Researcher: The target is the ribonuclease VapC, the toxin of a bacterial toxin-antitoxin pair. Its binding site combines helix, strand and loop residues, and the binder is a nanobody.

Target: MSLVVLDTDVASAILRGRLHDRLRARLAGKTLCITFVTLAELTKWTVLRSWGPRKLADLAQWRSGVVLLPFDEAVATTWGQLQARAQHRGRPRPTNDSWIAACCLVDRLPLATFNGKDYADFAEYDGLRLFDVS

Starting nanobody: QVQLQESGGGLVQAGGSLRLSCVASGRTFSLILMVWFRQAPGKERKFVAAIRRSSPSVAESVKGRFTISRDNAKNTVHLQMNSLKPEDTAVYYCHSRDSSTGRGYWGKGTQVTVSS

Here is the predicted structure of the unmutated complex.
Amino acid sequence: MSLVVLDTDVASAILRGRLHDRLRARLAGKTLCITFVTLAELTKWTVLRSWGPRKLADLAQWRSGVVLLPFDEAVATTWGQLQARAQHRGRPRPTNDSWIAACCLVDRLPLATFNGKDYADFAEYDGLRLFDVS
Amino acid sequence: QVQLQESGGGLVQAGGSLRLSCVASGRTFSLILMVWFRQAPGKERKFVAAIRRSSPSVAESVKGRFTISRDNAKNTVHLQMNSLKPEDTAVYYCHSRDSSTGRGYWGKGTQVTVSS
């Protein structure tokens, strides 16, 4: 049994029932994880969209099987290193992408994202592994 | 080589408490993330709690009732389960990953049964 960290876009696709068959098959049997960033983004979305009880219950049911990765000093330190190295390369990265990457790197877990190009610099230079979502 | 062994399960009445332990042995130095899962008969394995070093996260369904803690000197993770309910009945599994290799390890599980 292996763990895979979901970026918010993949988590959202799962929640909306929009995951294509090939990706659903590849994720079958994996233990799914989210970061504090994805939790925060999903929470913001539920409030902005004024989700009703049915949608909130669906989220709670889905979350019951998903690991929430802890946030700690190791994640914060890794984030600072990632941000600085990317900036020195002339390719500064968005704050939230860097938090997600840091969470993955601290635990050596692969990231499933539909926006792999947004993480390509971390994959090339910092050892981030990307899960095949094609 | 790492082995994980859970203990502390058993039969308890609703409202009672149990304390589970997961002891890691072998080359345990790089076991940073420790996770508890549970699996009820015929259901999918569900997240219960995780701890990285000393920083916990806990599933919403058990928040306020379950506490995860860790003794790194003894390579042991504990799950304190209070106010137990029949729906907490499951096999509880310990999981860890070696941060240096990325390899994951699972224990064999310990049964928790909560009678009404």

How do they meet?

Modeller: With each chain numbered sequentially, the nanobody's framework and CDR2 lie along the target's stretch from Ser64 to Asp72. CDR1 touches the target's Pro70 and Asp107, while CDR3 reaches its Leu3, Arg108 and Leu109. These structures and every effect on binding come from computational prediction, not measurement.

Researcher: Each mutant is compared with its parent, the best design so far. What does L33Y do in CDR1?

Modeller: L33Y greatly reduces predicted binding. The nanobody's Leu33 rests against the target's Pro70 and Asp107, but with tyrosine there is no reliable pose. The ring may be too bulky for that space.

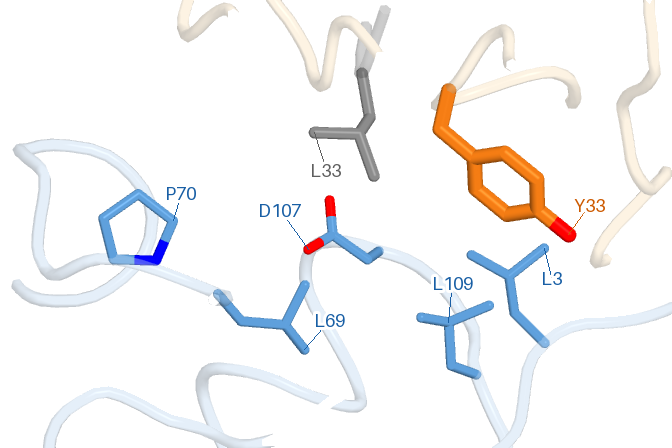
L33Y near the target's Pro70 and Asp107, with the old side chain gray, the new one orange and target residues blue. The close-ups each come from a single predicted structure, whose polar contacts are dashed; some don't hold up in repeat predictions, and the text doesn't count them.

Researcher: What about A50V+S57Y in CDR2?

Modeller: Predicted binding improves with A50V+S57Y, which becomes the parent. The nanobody's Ala50 touches only the target's Pro70, whereas valine also reaches Val67. At position 57, tyrosine keeps serine's contact with the target's Leu68, but gives up Pro70 and a hydrogen bond to the Leu68 backbone. This mutant alone cannot apportion the credit.

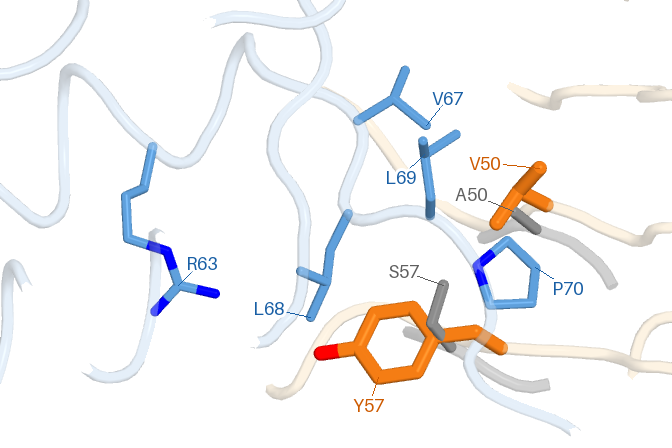
A50V+S57Y beside the target's Val67, Leu68 and Pro70.

Researcher: And V50A, with Tyr57 left in place?

Modeller: V50A reduces predicted binding, so valine stays. Alanine makes no lasting contact with the target, although the nanobody's Trp106 picks up the target's Met1. Valine's extra methyl groups probably help by covering the nonpolar surface of Val67 and Pro70.

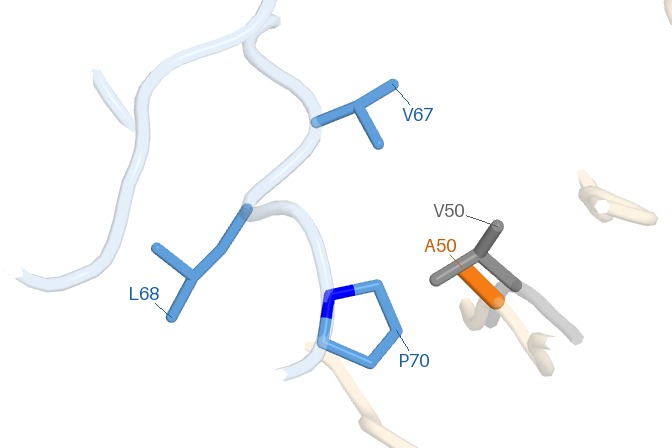
V50A with the target's Val67, Leu68 and Pro70.

Researcher: How does L33H+G102M fare?

Modeller: For L33H+G102M, predicted binding is sharply reduced, and no dependable pose emerges. In the parent, Leu33 lies against the target's Asp107, and Gly102 in CDR3 only grazes its Met1 and Ser2. Either a polar ring replacing leucine or a long side chain replacing glycine could be responsible.

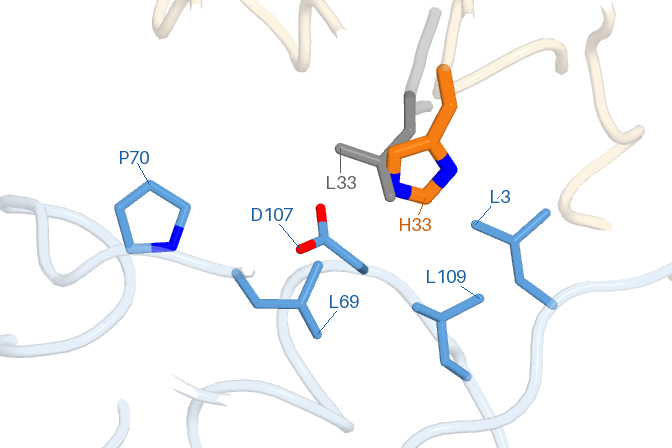
L33H among the target's Leu3, Pro70, Asp107 and Leu109.

Researcher: What happens with Y57L?

Modeller: Y57L brings a large improvement in predicted binding and is carried forward. Tyrosine touches only the target's Leu68, while leucine lies against both Leu68 and Pro70. A smaller, flexible hydrocarbon side chain seems to fit this patch better than a flat ring.

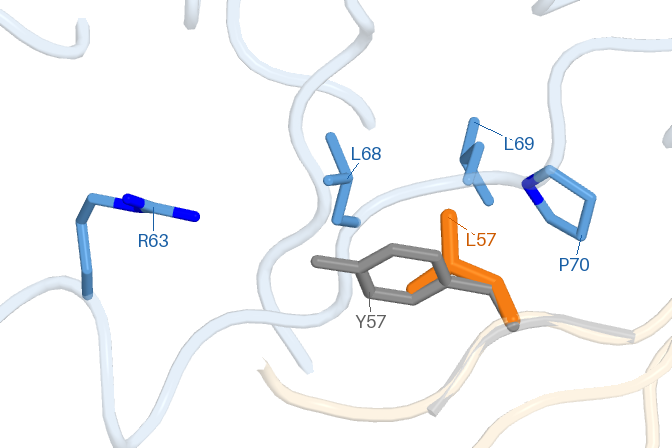
Y57L beside the target's Leu68 and Pro70.

Researcher: What does R52V+L57D do to CDR2?

Modeller: R52V+L57D leaves predicted binding much reduced, with no trustworthy pose. The parent's Arg52 forms salt bridges with the target's Asp72 and Asp107, hydrogen-bonds to the Pro70 backbone and leans on Val106. Valine cannot supply those polar interactions, and aspartate puts a charge where Leu57 covers a nonpolar patch. Both changes could plausibly hurt.

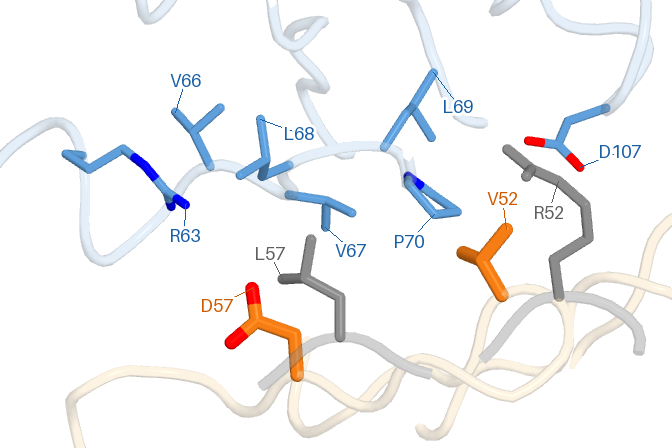
R52V+L57D near the target's Leu68, Pro70 and Asp107.

Researcher: And I32G+L57V?

Modeller: Predicted binding is heavily reduced by I32G+L57V. Ile32 in CDR1 sits against the target's Asp107 and Arg108, and glycine holds neither. Val57 still touches the target's Leu68 and Pro70. Other contacts rearrange, including the loss of the hydrogen bond from the nanobody's His95 to the target's Thr31. Removing isoleucine is a likely cost, but valine may contribute too.

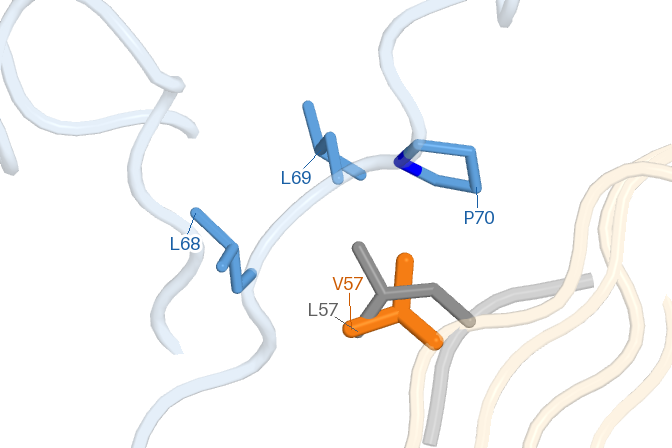
L57V with the target's Leu68, Leu69 and Pro70.

Researcher: Leu33 is next to the target's acidic Asp107. What about L33K?

Modeller: With L33K, predicted binding is strongly reduced and the nanobody has no convincing placement. Lysine could in principle pair with Asp107, but the nanobody's Arg52 already does. The target's Leu3, Pro70 and Leu109 are also nearby, so these surroundings may suit a hydrocarbon better than another charge.

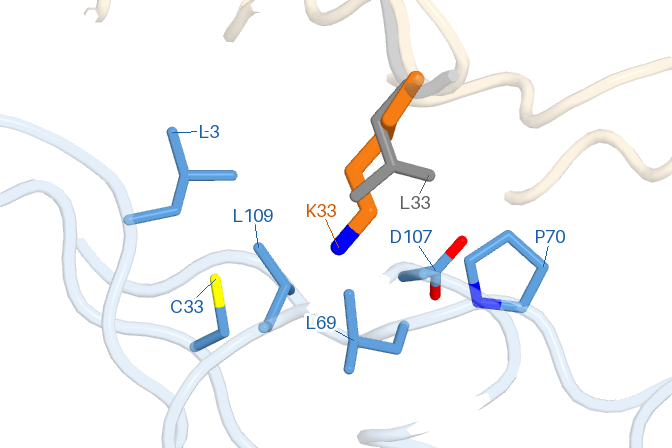
L33K laid onto the parent's pose, near the target's Leu3, Pro70, Asp107 and Leu109.

Researcher: How about R52V by itself?

Modeller: R52V alone greatly reduces predicted binding, again without a reliable pose. Even with Leu57 present, the design depends on this arginine, probably because its long, charged side chain joins the target's Asp72, Asp107 and Pro70 backbone. The earlier pairing therefore says little about Asp57.

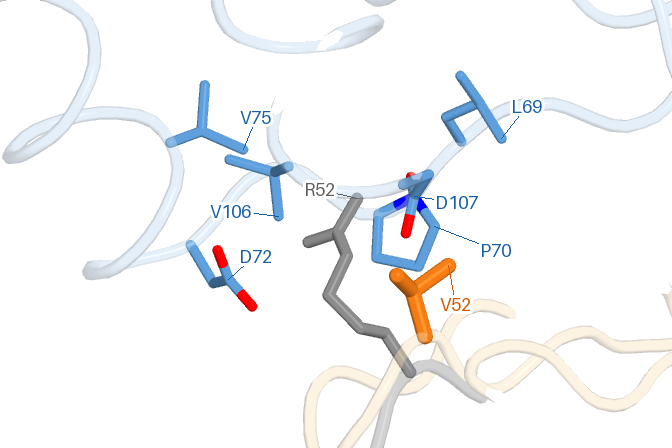
R52V laid onto the parent's pose, with the target's Pro70, Asp72, Val106 and Asp107.

Researcher: What does the smaller side chain in L33A do?

Modeller: L33A also causes a large reduction in predicted binding, and the pose becomes uncertain. Alanine is presumably too short to fill leucine's place against the target's Asp107. Together with tyrosine and lysine, it suggests this position needs both the right size and nonpolar character.

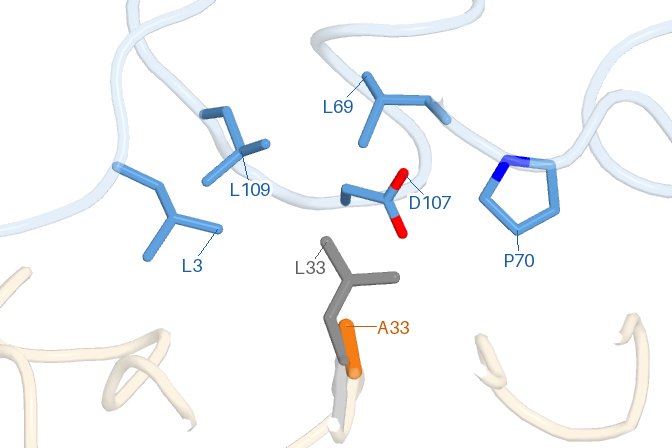
L33A laid onto the parent's pose, near the target's Pro70, Asp107 and Leu109.

Researcher: What about R97L in CDR3?

Modeller: Predicted binding is essentially unchanged by R97L, so the parent stays. The nanobody's Arg97 touches the target's Leu3 and Leu109 and hydrogen-bonds to the Arg108 backbone, but sits near the like-charged Arg129. Leucine keeps only Leu3, while the nanobody's Ser99 gains a hydrogen bond to Arg108. That bond and relief from repulsion may offset the losses.

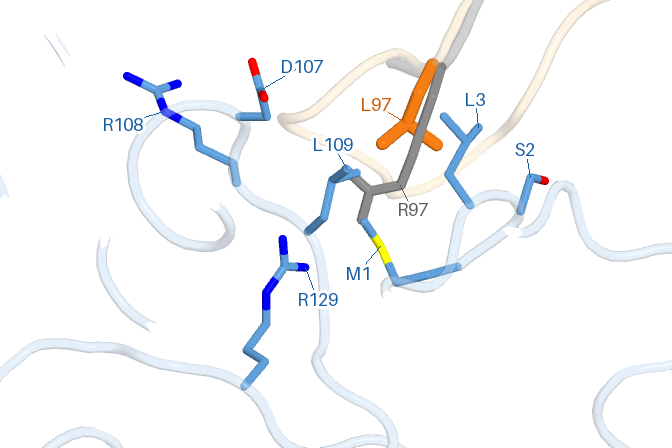
R97L among the target's Leu3, Arg108, Leu109 and Arg129.

Researcher: Does L57I make a difference?

Modeller: L57I reduces predicted binding and is not kept. Both isomers touch the target's Leu68 and Pro70, and the small contact shifts elsewhere offer no clear explanation. Isoleucine branches closer to the backbone, which may make it a less comfortable fit.

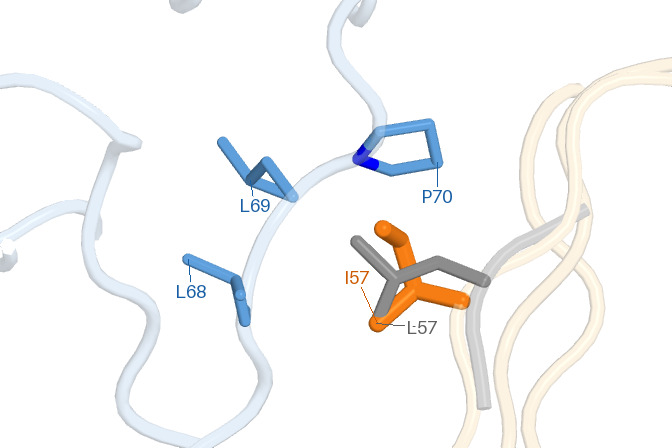
L57I with the target's Leu68, Leu69 and Pro70.

Researcher: And R97Y?

Modeller: R97Y improves predicted binding, giving a new parent. Tyrosine keeps arginine's contacts with the target's Leu3 and Leu109, and hydrogen-bonds to the backbone of Asp107 instead of Arg108. It also removes the positive charge near the target's Arg129. Leucine removes that charge too, so the advantage probably comes from doing so while retaining packing and a hydrogen bond. The gain comes despite the nanobody's Arg52 losing some packing against Asp107 and its His95 leaving Leu3.

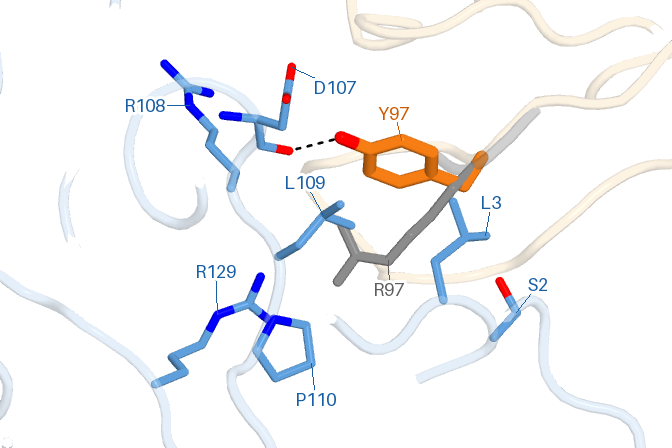
R97Y among the target's Leu3, Asp107, Leu109 and Arg129.

Researcher: How does I32L compare?

Modeller: I32L leaves predicted binding about the same, and isoleucine is retained. Either side chain rests against the target's Asp107 and Arg108, so branching appears to matter less here than at the nanobody's position 57.

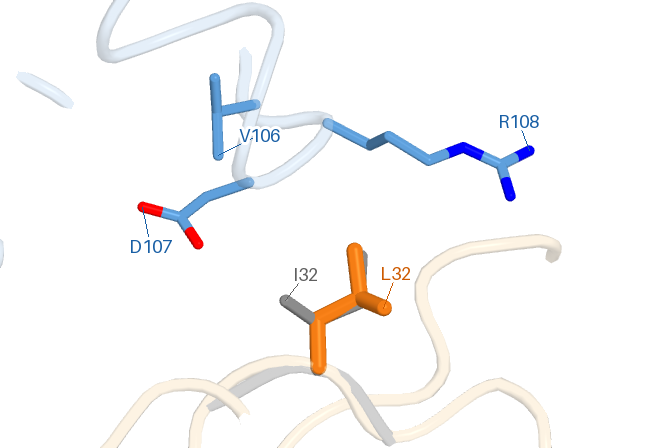
I32L beside the target's Val106, Asp107 and Arg108.

Researcher: What comes of R52F+L57Q?

Modeller: Predicted binding is markedly reduced with R52F+L57Q, and the nanobody shifts. Phenylalanine touches the target's Val67, Leu69, Pro70 and Asp107, but lacks arginine's salt bridges and hydrogen bond. Glutamine trades leucine's packing for contact with the target's Val67 and a hydrogen bond to the Leu68 backbone. The nanobody's Arg53 takes up a salt bridge with Asp72, while its Leu33 and Phe37 lose their contacts. The new interactions apparently fail to compensate, though neither change can be blamed alone.

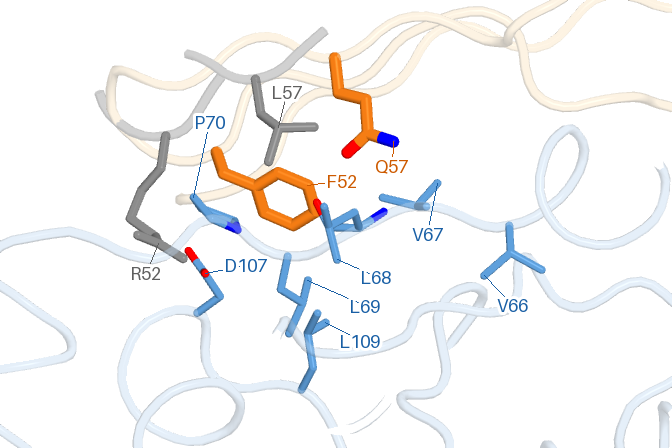
R52F+L57Q along the target's Val66 to Pro70, with Asp107 and Leu109.

Researcher: And Y97L+G104F?

Modeller: Y97L+G104F reduces predicted binding by a wide margin. Leu97 keeps the target's Leu109 but loses Leu3 and the bond to the Asp107 backbone. Phe104 lies against the target's Met1 and Ser2, replacing glycine's backbone hydrogen bond to Ser2, and the nanobody's Gly102 loses its backbone pairing with Ser2 as well. The ring may unsettle CDR3, adding to the likely cost of losing tyrosine.

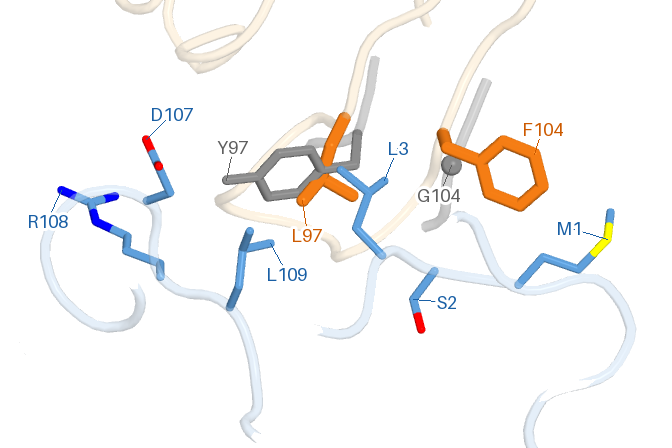
Y97L+G104F near the target's Met1, Ser2, Leu3, Asp107 and Leu109.

Researcher: What about R103Q?

Modeller: With R103Q, predicted binding is practically unchanged, and the parent stands. Arginine and glutamine both merely brush the target's Ser2, so this CDR3 side chain probably contributes little.

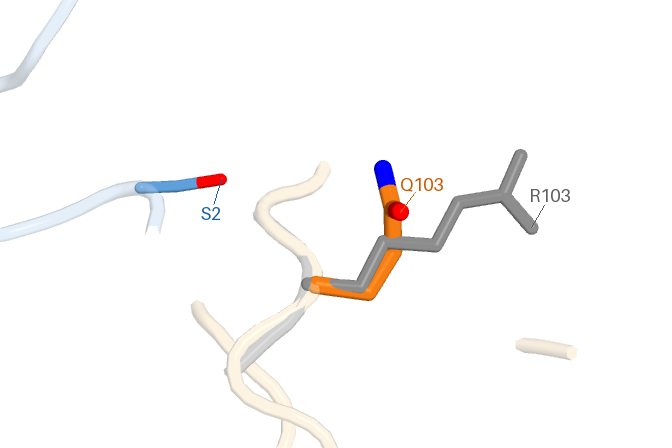
R103Q beside the target's Ser2.

Researcher: Which design is best overall?

Modeller: The one carrying A50V+S57L+R97Y. Its predicted binding is greatly improved over the start, and its interface is modelled with confidence.

Final nanobody: QVQLQESGGGLVQAGGSLRLSCVASGRTFSLILMVWFRQAPGKERKFVAVIRRSSPLVAESVKGRFTISRDNAKNTVHLQMNSLKPEDTAVYYCHSYDSSTGRGYWGKGTQVTVSS

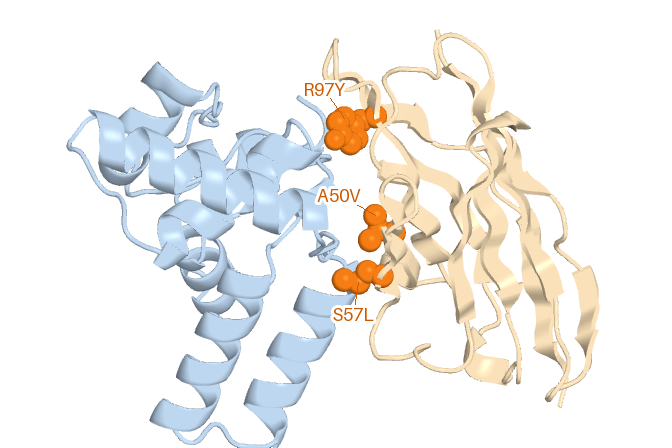
The final complex, with the target pale blue, the nanobody pale orange and side chains that differ from the start as orange spheres.

Researcher: So what does this target want from a binder?

Modeller: The predictions favor arginine at nanobody position 52, bridging the target's Asp72 and Asp107, with leucine at 33 close by. They favor valine at 50 and leucine at 57 to cover the target's Val67, Leu68 and Pro70. At 97 they prefer tyrosine, which packs against the target's Leu3 and Leu109 and bonds to its backbone without bringing a charge near Arg129. Isoleucine or leucine serves at 32, and 103 accepts arginine or glutamine. The framework's Phe37, Lys46 and Phe47 also make contact, though their importance is untested.

The predictions argue against replacing Arg52 with a nonpolar residue, putting a small, aromatic or charged side chain at 33, shrinking Val50, or using tyrosine or isoleucine at 57. More tentatively, since the evidence comes from paired changes, they favor keeping a side chain at 32 and avoiding bulk at Gly102 and Gly104, whose backbones bond to the target's Ser2.